The target was the catalytic subunit of molybdopterin synthase, an enzyme of molybdenum cofactor biosynthesis. The site combined helical segments with neighbouring strands and loops, presenting aromatic, aliphatic and acidic side chains to a 94-residue helical minibinder. All structures and effects described here were predicted by a structural model and have not been verified by experiment.

Target sequence: MAVSIQTEPFDPGAETNAFLLANAGAGAAVTFTGLVRSQPEDPIGALILECYPELAINQVTAMIEQAVVRFGLIRAKVIHRYGTLRPGEPIVQVMALAPHREAAFQGAEFLMDYLKTDAPFWKQEETPDGTRWVDAKSQDDAAKARWE

Starting binder sequence: SEAEMRLFSFLSRLAKRHPKVRRLIIKFIKKLAEVLASGKADLSDDVYRELRRRLERMERSGSLDYDELKEEFRKFLRKYLGVSDAEFDAMINQ

In the starting design, binder helix 1 ran from L55, Q59 and A62 of the target to the segment spanning T117 to W122. Helix 2 lay against the target's W122, W133, Y52 and L55 and formed salt bridges with its E50 and D135. Each mutant was made from the running best, initially the starting design, and compared with it. All mutations were in the binder.

Given K30I+E34K, the mutant was expected to surpass the running best in binding the target. In helix 2, K30 had packed against the target's Y52, whereas I30 only grazed Y52 and E50. Position 34, previously without a steady contact, now packed against Y52, and binder M5 gained a contact with target M63. A lysine may have suited this spot because its long aliphatic stem can lie on an aromatic ring, although the two mutations were not separated. Both were carried forward.

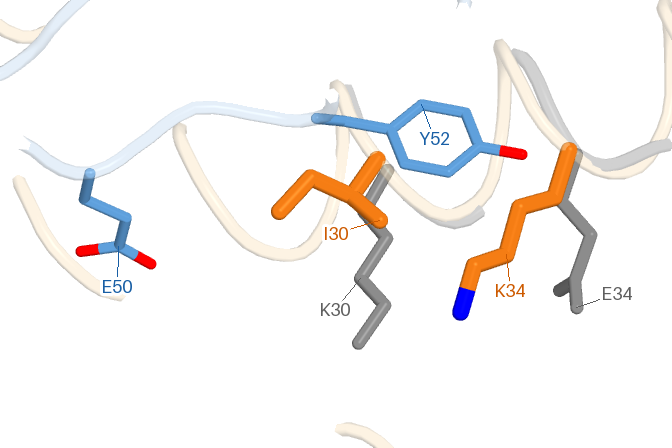
K30I+E34K beside target E50 and Y52, with old side chains in gray, new ones in orange and target residues in blue. Throughout, dashed lines are the polar contacts of just the one model drawn; the description keeps to bonds found in a majority of the models.

With I26F+A33D, the complex was predicted to form far less readily. I26 in helix 2 had packed against the target's W122 and W133, but the phenylalanine exchanged W133 for Y52. D33 left Y52 and placed a charge against the nonpolar L55, probably an unfavourable pairing. Although binder I29 gained a contact with L55, helix 1 lost packing against M63 and L55, along with the backbone hydrogen bond between binder S12 and target W122. The mutant was discarded.

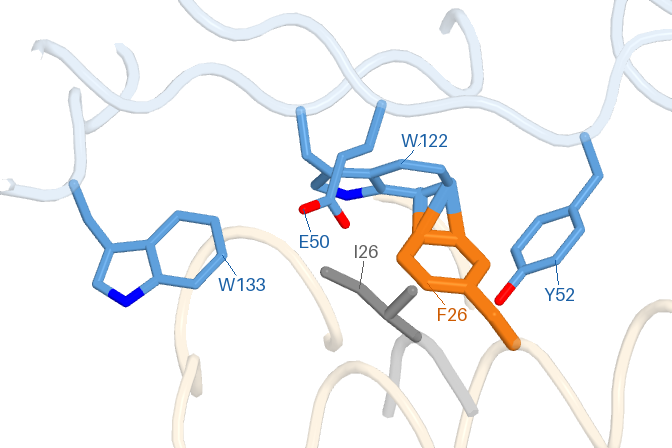
I26F with target E50, Y52, W122 and W133.

The A37F mutant was expected to bind more tightly than the running best. A37, further along helix 2, had made no steady contact, whereas the phenylalanine packed against E54, L55 and N58 in a target helix. The larger hydrophobic side chain presumably covered surface that a methyl group could not reach. A37F joined the running best.

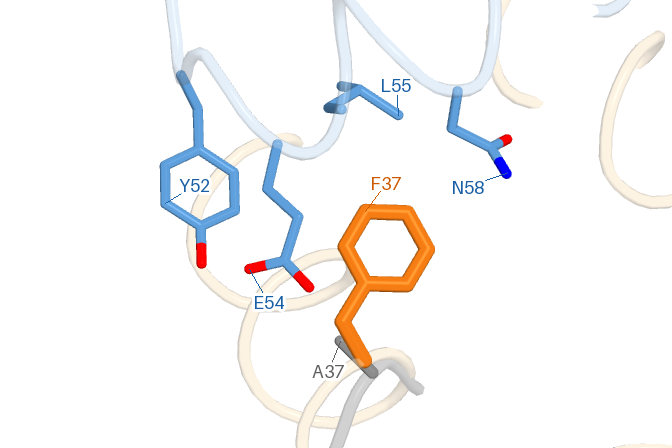
A37F with target Y52, E54, L55 and N58.

When K16L+F37M was examined, predicted binding was diminished. K16 in helix 1 had hydrogen-bonded to the backbone of target T117 and A119 and packed against T117 and W122. Leucine, with no side-chain donor, lay instead against D135 and A136 and made a backbone hydrogen bond with the latter. The S12 bond to target W122 also disappeared. Since M37 touched the same residues as F37, position 16 was the likelier cause. Neither mutation was kept.

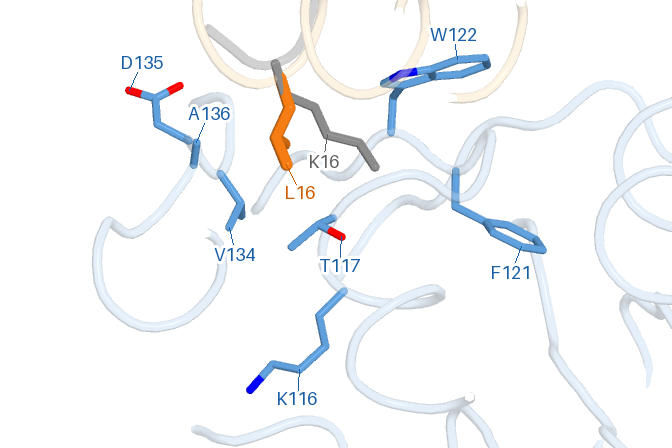
K16L with target K116, T117, F121, W122 and V134 to A136.

F8H+R22M was of interest because it was predicted to impair binding severely. H8 in helix 1 retained the contacts of F8 with target L55 and Q59, but offered the leucine a more polar ring. M22 in helix 2 kept the packing on W133 and added W122, while giving up the arginine's salt bridge to D135. Either change could have outweighed a new hydrogen bond from binder S12 to the backbone of target A119. The pair was rejected.

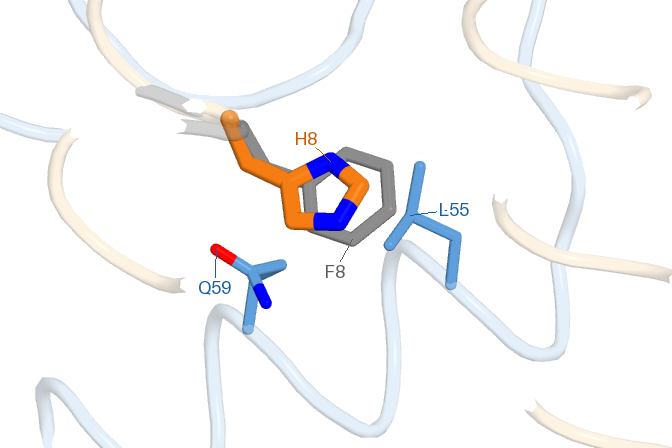
F8H with target L55 and Q59.

Given I26V+I29T, the mutant was expected to fall short of the running best. Both residues still packed against target W122, but the shorter valine no longer reached W133, and threonine brought a hydroxyl into a hydrophobic contact. Binder S12 traded its bond to W122 for one to the A119 backbone. Poorer coverage of the tryptophans was a plausible explanation, and the running best stood.

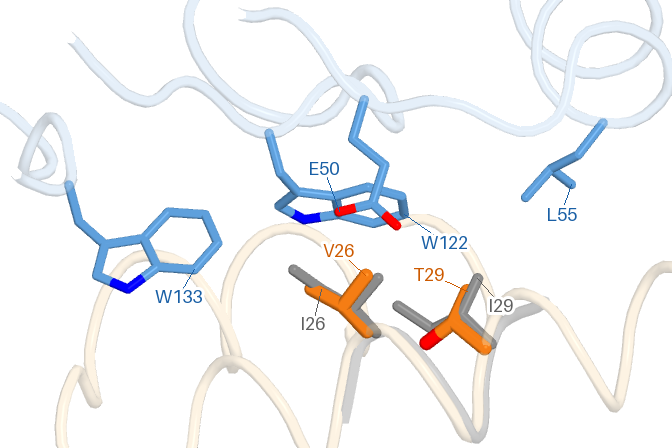
I26V+I29T with target E50, L55, W122 and W133.

With F37L, the complex was predicted to form about as readily as before. Leucine packed only against target E54, giving up L55 and N58. This suggested that the benefit over alanine required neither an aromatic ring nor all of the phenylalanine's contacts. F37 was retained.

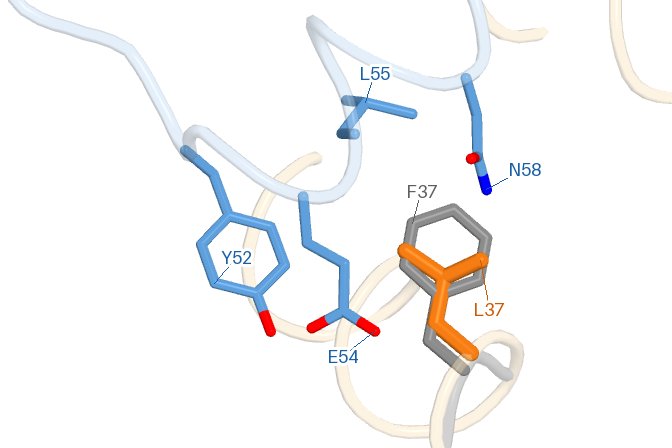
F37L with target Y52, E54, L55 and N58.

The K16E+R22K mutant was expected to bind much less tightly than the running best. E16 lost the hydrogen bonds to the target's T117 and A119 backbone and only brushed nearby residues, including D135. A carboxylate cannot donate to backbone carbonyls and may have been repelled by that aspartate. K22 packed against W122 and W133 but, despite its positive charge, did not preserve the salt bridge to D135. The S12 bond to W122 was also lost, and the mutant was dropped.

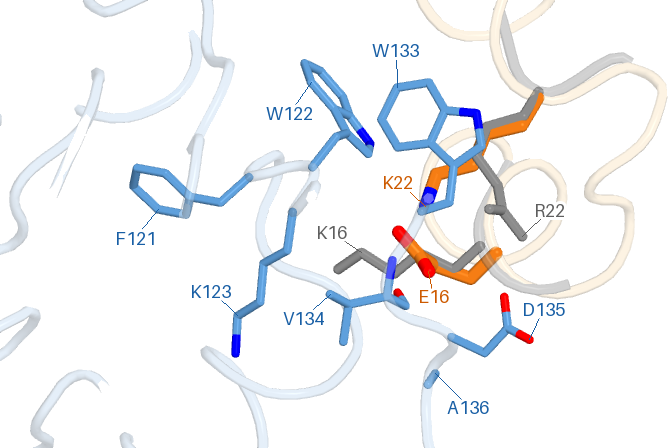
K16E+R22K with target F121 to K123 and W133 to A136.

In the R13N+I30N mutant, computed binding was reduced. R13 in helix 1 had formed salt bridges with target D118 and E148. Asparagine replaced these with hydrogen bonds to D118, D141 and the T117 backbone, probably a poor exchange on so acidic a surface. N30 made only marginal contact with Y52, against which I30 had packed in the running best. The K34 contact with Y52 and the S12 bond to W122 were lost as well. Neither mutation was adopted.

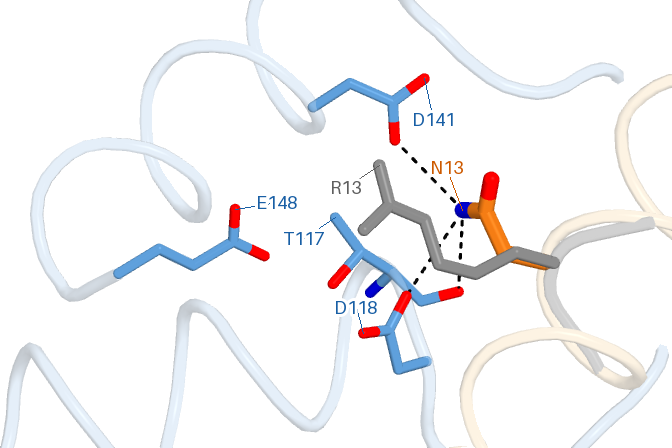
R13N with target T117, D118, D141 and E148.

S12A was of interest because it left predicted binding essentially unchanged. Alanine at this helix 1 position kept the backbone hydrogen bond with target W122 and added packing against P120. The serine hydroxyl therefore appeared dispensable, at least when another small residue took its place. S12 remained in the running best.

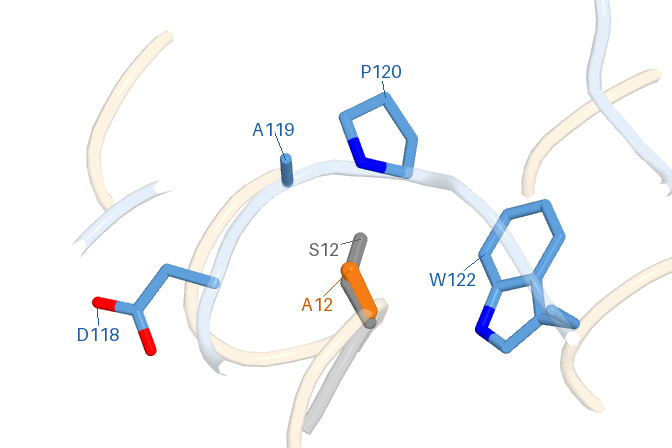
S12A with target D118, A119, P120 and W122.

Given F8Y+K34G, the mutant was expected to fall far short of the running best. Y8 contacted target L55 and Q59 as F8 had, while G34 lost nearly all contact with Y52, and the S12 bond to W122 disappeared. Glycine may also have destabilised helix 2, and the tyrosine hydroxyl may have been poorly accommodated, but these effects could not be separated. The mutant was set aside.

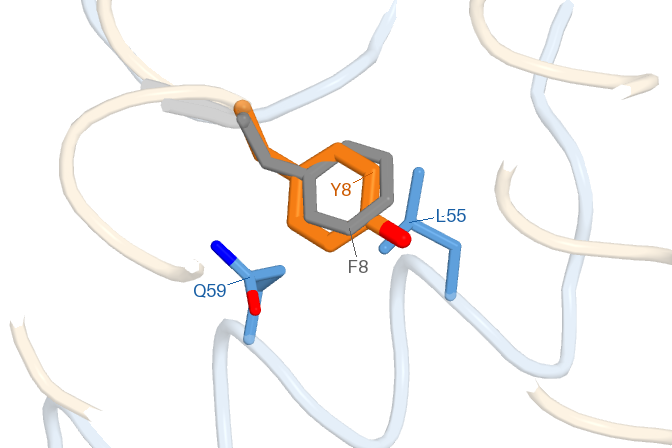
F8Y with target L55 and Q59.

With I26V alone, the complex was predicted to form less readily. Valine again kept target W122 and lost W133, this time with no other change in contacts. Removing one methyl group was thus sufficient to lower predicted binding, probably because the side chain no longer spanned the tryptophans. I26 was kept.

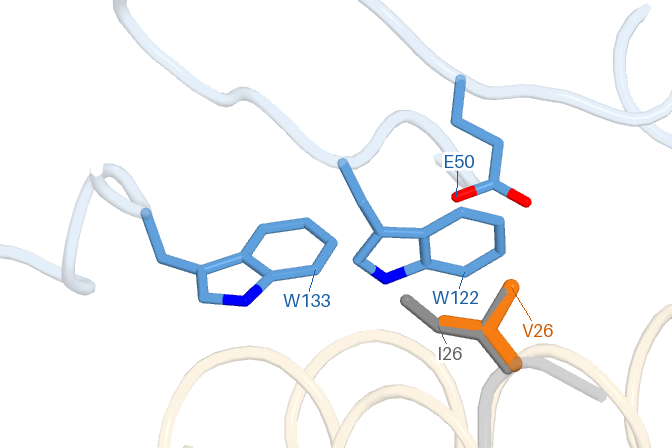
I26V with target E50, W122 and W133.

The R13Q+R23K mutant was expected to bind far less tightly than the running best. Q13 packed against target T117 and D118 and hydrogen-bonded to D141, but lost the salt bridges to D118 and E148. K23 in helix 2 stayed on W133 without reproducing the salt bridge from R23 to E50. Ion pairs were therefore lost from both helices, a likely reason for the large decline. The running best was unchanged.

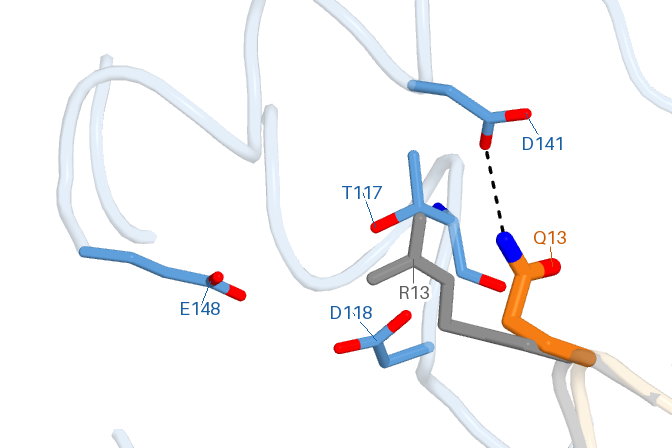
R13Q with target T117, D118, D141 and E148.

When I30L was examined, predicted binding was weakened. Leucine packed against target Y52 just as isoleucine had, so the contacts did not explain the result. The different branching may have altered the fit against the ring. I30 was retained.

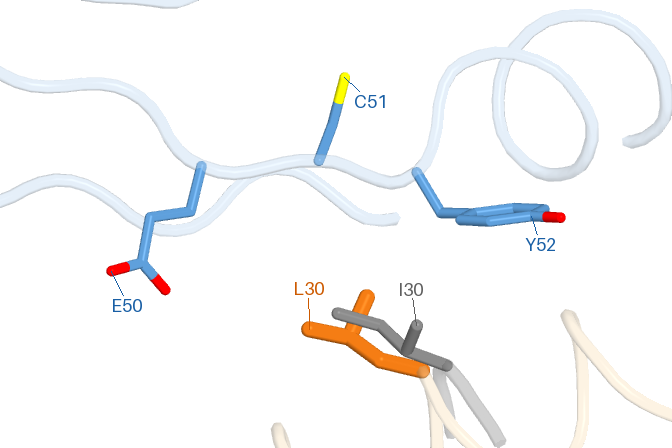
I30L with target E50, C51 and Y52.

I26L+F37W was of interest because it was predicted to impair binding greatly. L26 kept target W122 but lost W133, despite being the same size as isoleucine. W37 packed against L55 and N58 but left E54, and binder A33 lost its contact with L55. The bulky indole may have displaced this part of helix 2, though its effect was not isolated. Both mutations were discarded.

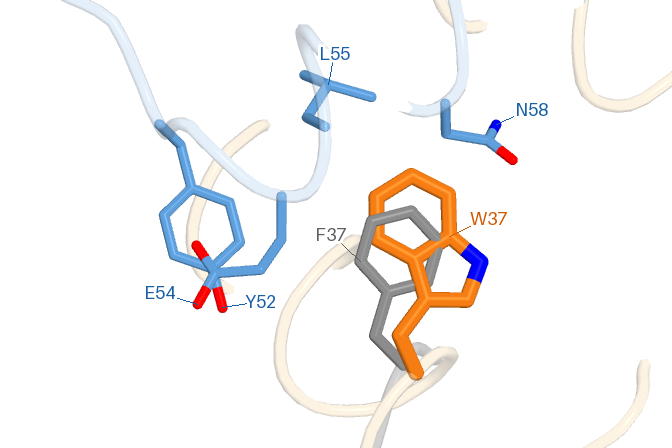
F37W with target Y52, E54, L55 and N58.

Given R23N+I26R, the mutant was expected to fall far below the running best. N23 lost the salt bridge to target E50 and scarcely reached W133. R26 took over the pairing with E50 and packed against W122, but not W133. The S12 bond to W122 and the I30 contact with Y52 also disappeared. Relocating the salt bridge apparently did not make up for the lost packing, and the mutant was rejected.

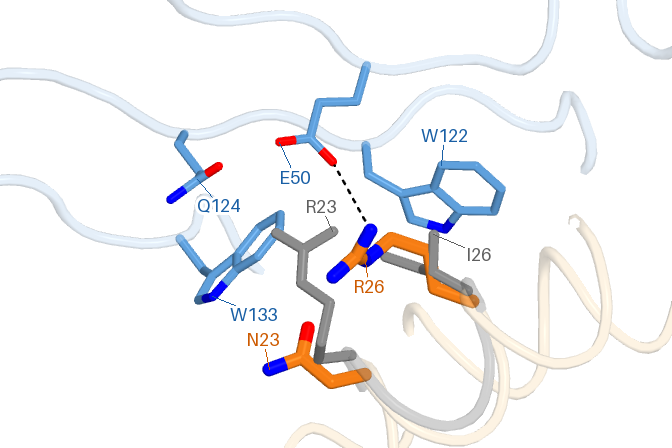
R23N+I26R with target E50, W122, Q124 and W133.

With M5F+Y48K, the complex was predicted to form more readily. M5 in helix 1 had packed against target Q59, A62 and M63. Phenylalanine kept these contacts, extended to Q66 and Y114, and made a backbone hydrogen bond with Q59. Binder S9 gained hydrogen bonds to Q59 and Y114, and S12 packed against P120. Position 48 in helix 3 had no steady target contact before or after. The ring probably seated helix 1 more fully, although a contribution from Y48K could not be excluded. Both mutations were carried forward.

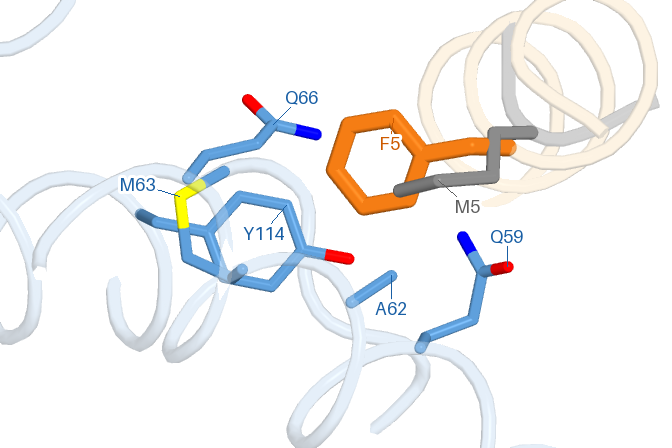
M5F with target Q59, A62, M63, Q66 and Y114.

The K16A+R22L mutant was expected to bind less tightly than the running best. A16 lost the lysine's hydrogen bonds and packing, and only grazed target D135 and A136. L22 kept W133 but lost the salt bridge to D135. Binder F5 and S9 also lost contact with Y114, I26 left W133, and R13 came close to the like-charged target K144. The long basic side chains may have helped to position the rest of the interface. The mutant was not kept.

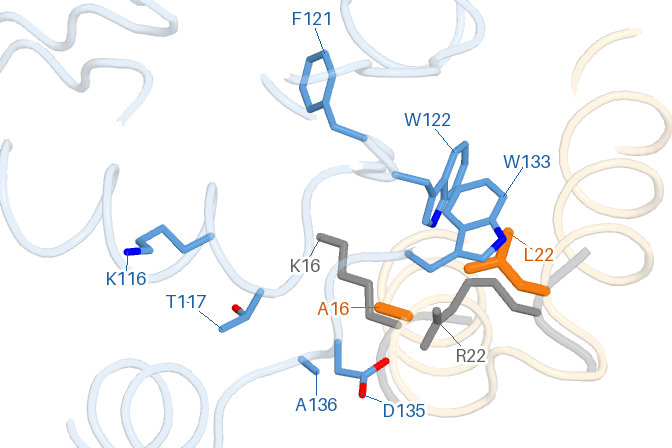
K16A+R22L with target K116, T117, F121, W122, W133, D135 and A136.

The best design overall carried M5F+K30I+E34K+A37F+Y48K. It was predicted to bind far better than the starting design, and its interface was modelled with confidence.

Final binder sequence: SEAEFRLFSFLSRLAKRHPKVRRLIIKFIIKLAKVLFSGKADLSDDVKRELRRRLERMERSGSLDYDELKEEFRKFLRKYLGVSDAEFDAMINQ

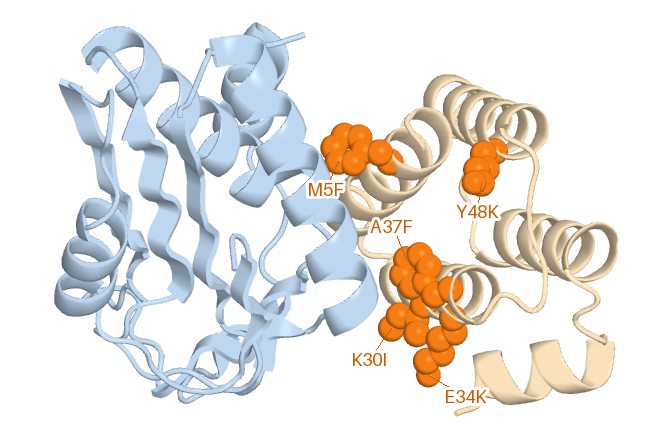
The final complex, with the target in pale blue, the binder in pale orange and the side chains that differ from the start as orange spheres.

Taken together, the predictions favored well-fitted hydrophobic side chains alongside long basic ones. In helix 1, they favored phenylalanine at position 5, against the target surface from Q59 to Q66 and Y114, phenylalanine at 8 against L55, and serine or alanine at 12 beside W122. In helix 2, they favored isoleucine at 26 spanning the target's W122 and W133, I30 and K34 against its Y52, and phenylalanine or leucine at 37 near its E54. The preferred basic residues were binder R13 for target D118, K16 for the T117 and A119 backbone, R22 for D135 and R23 for E50.

The predictions argued against I26V and I30L, each tested alone, and every replacement at 26 lost the contact with target W133. Other warnings rested on paired mutations and were less certain. These were to avoid replacing the basic residues, even arginine with lysine, placing more polar side chains at 8, 29, 30 or 33, and introducing glycine at 34 or tryptophan at 37.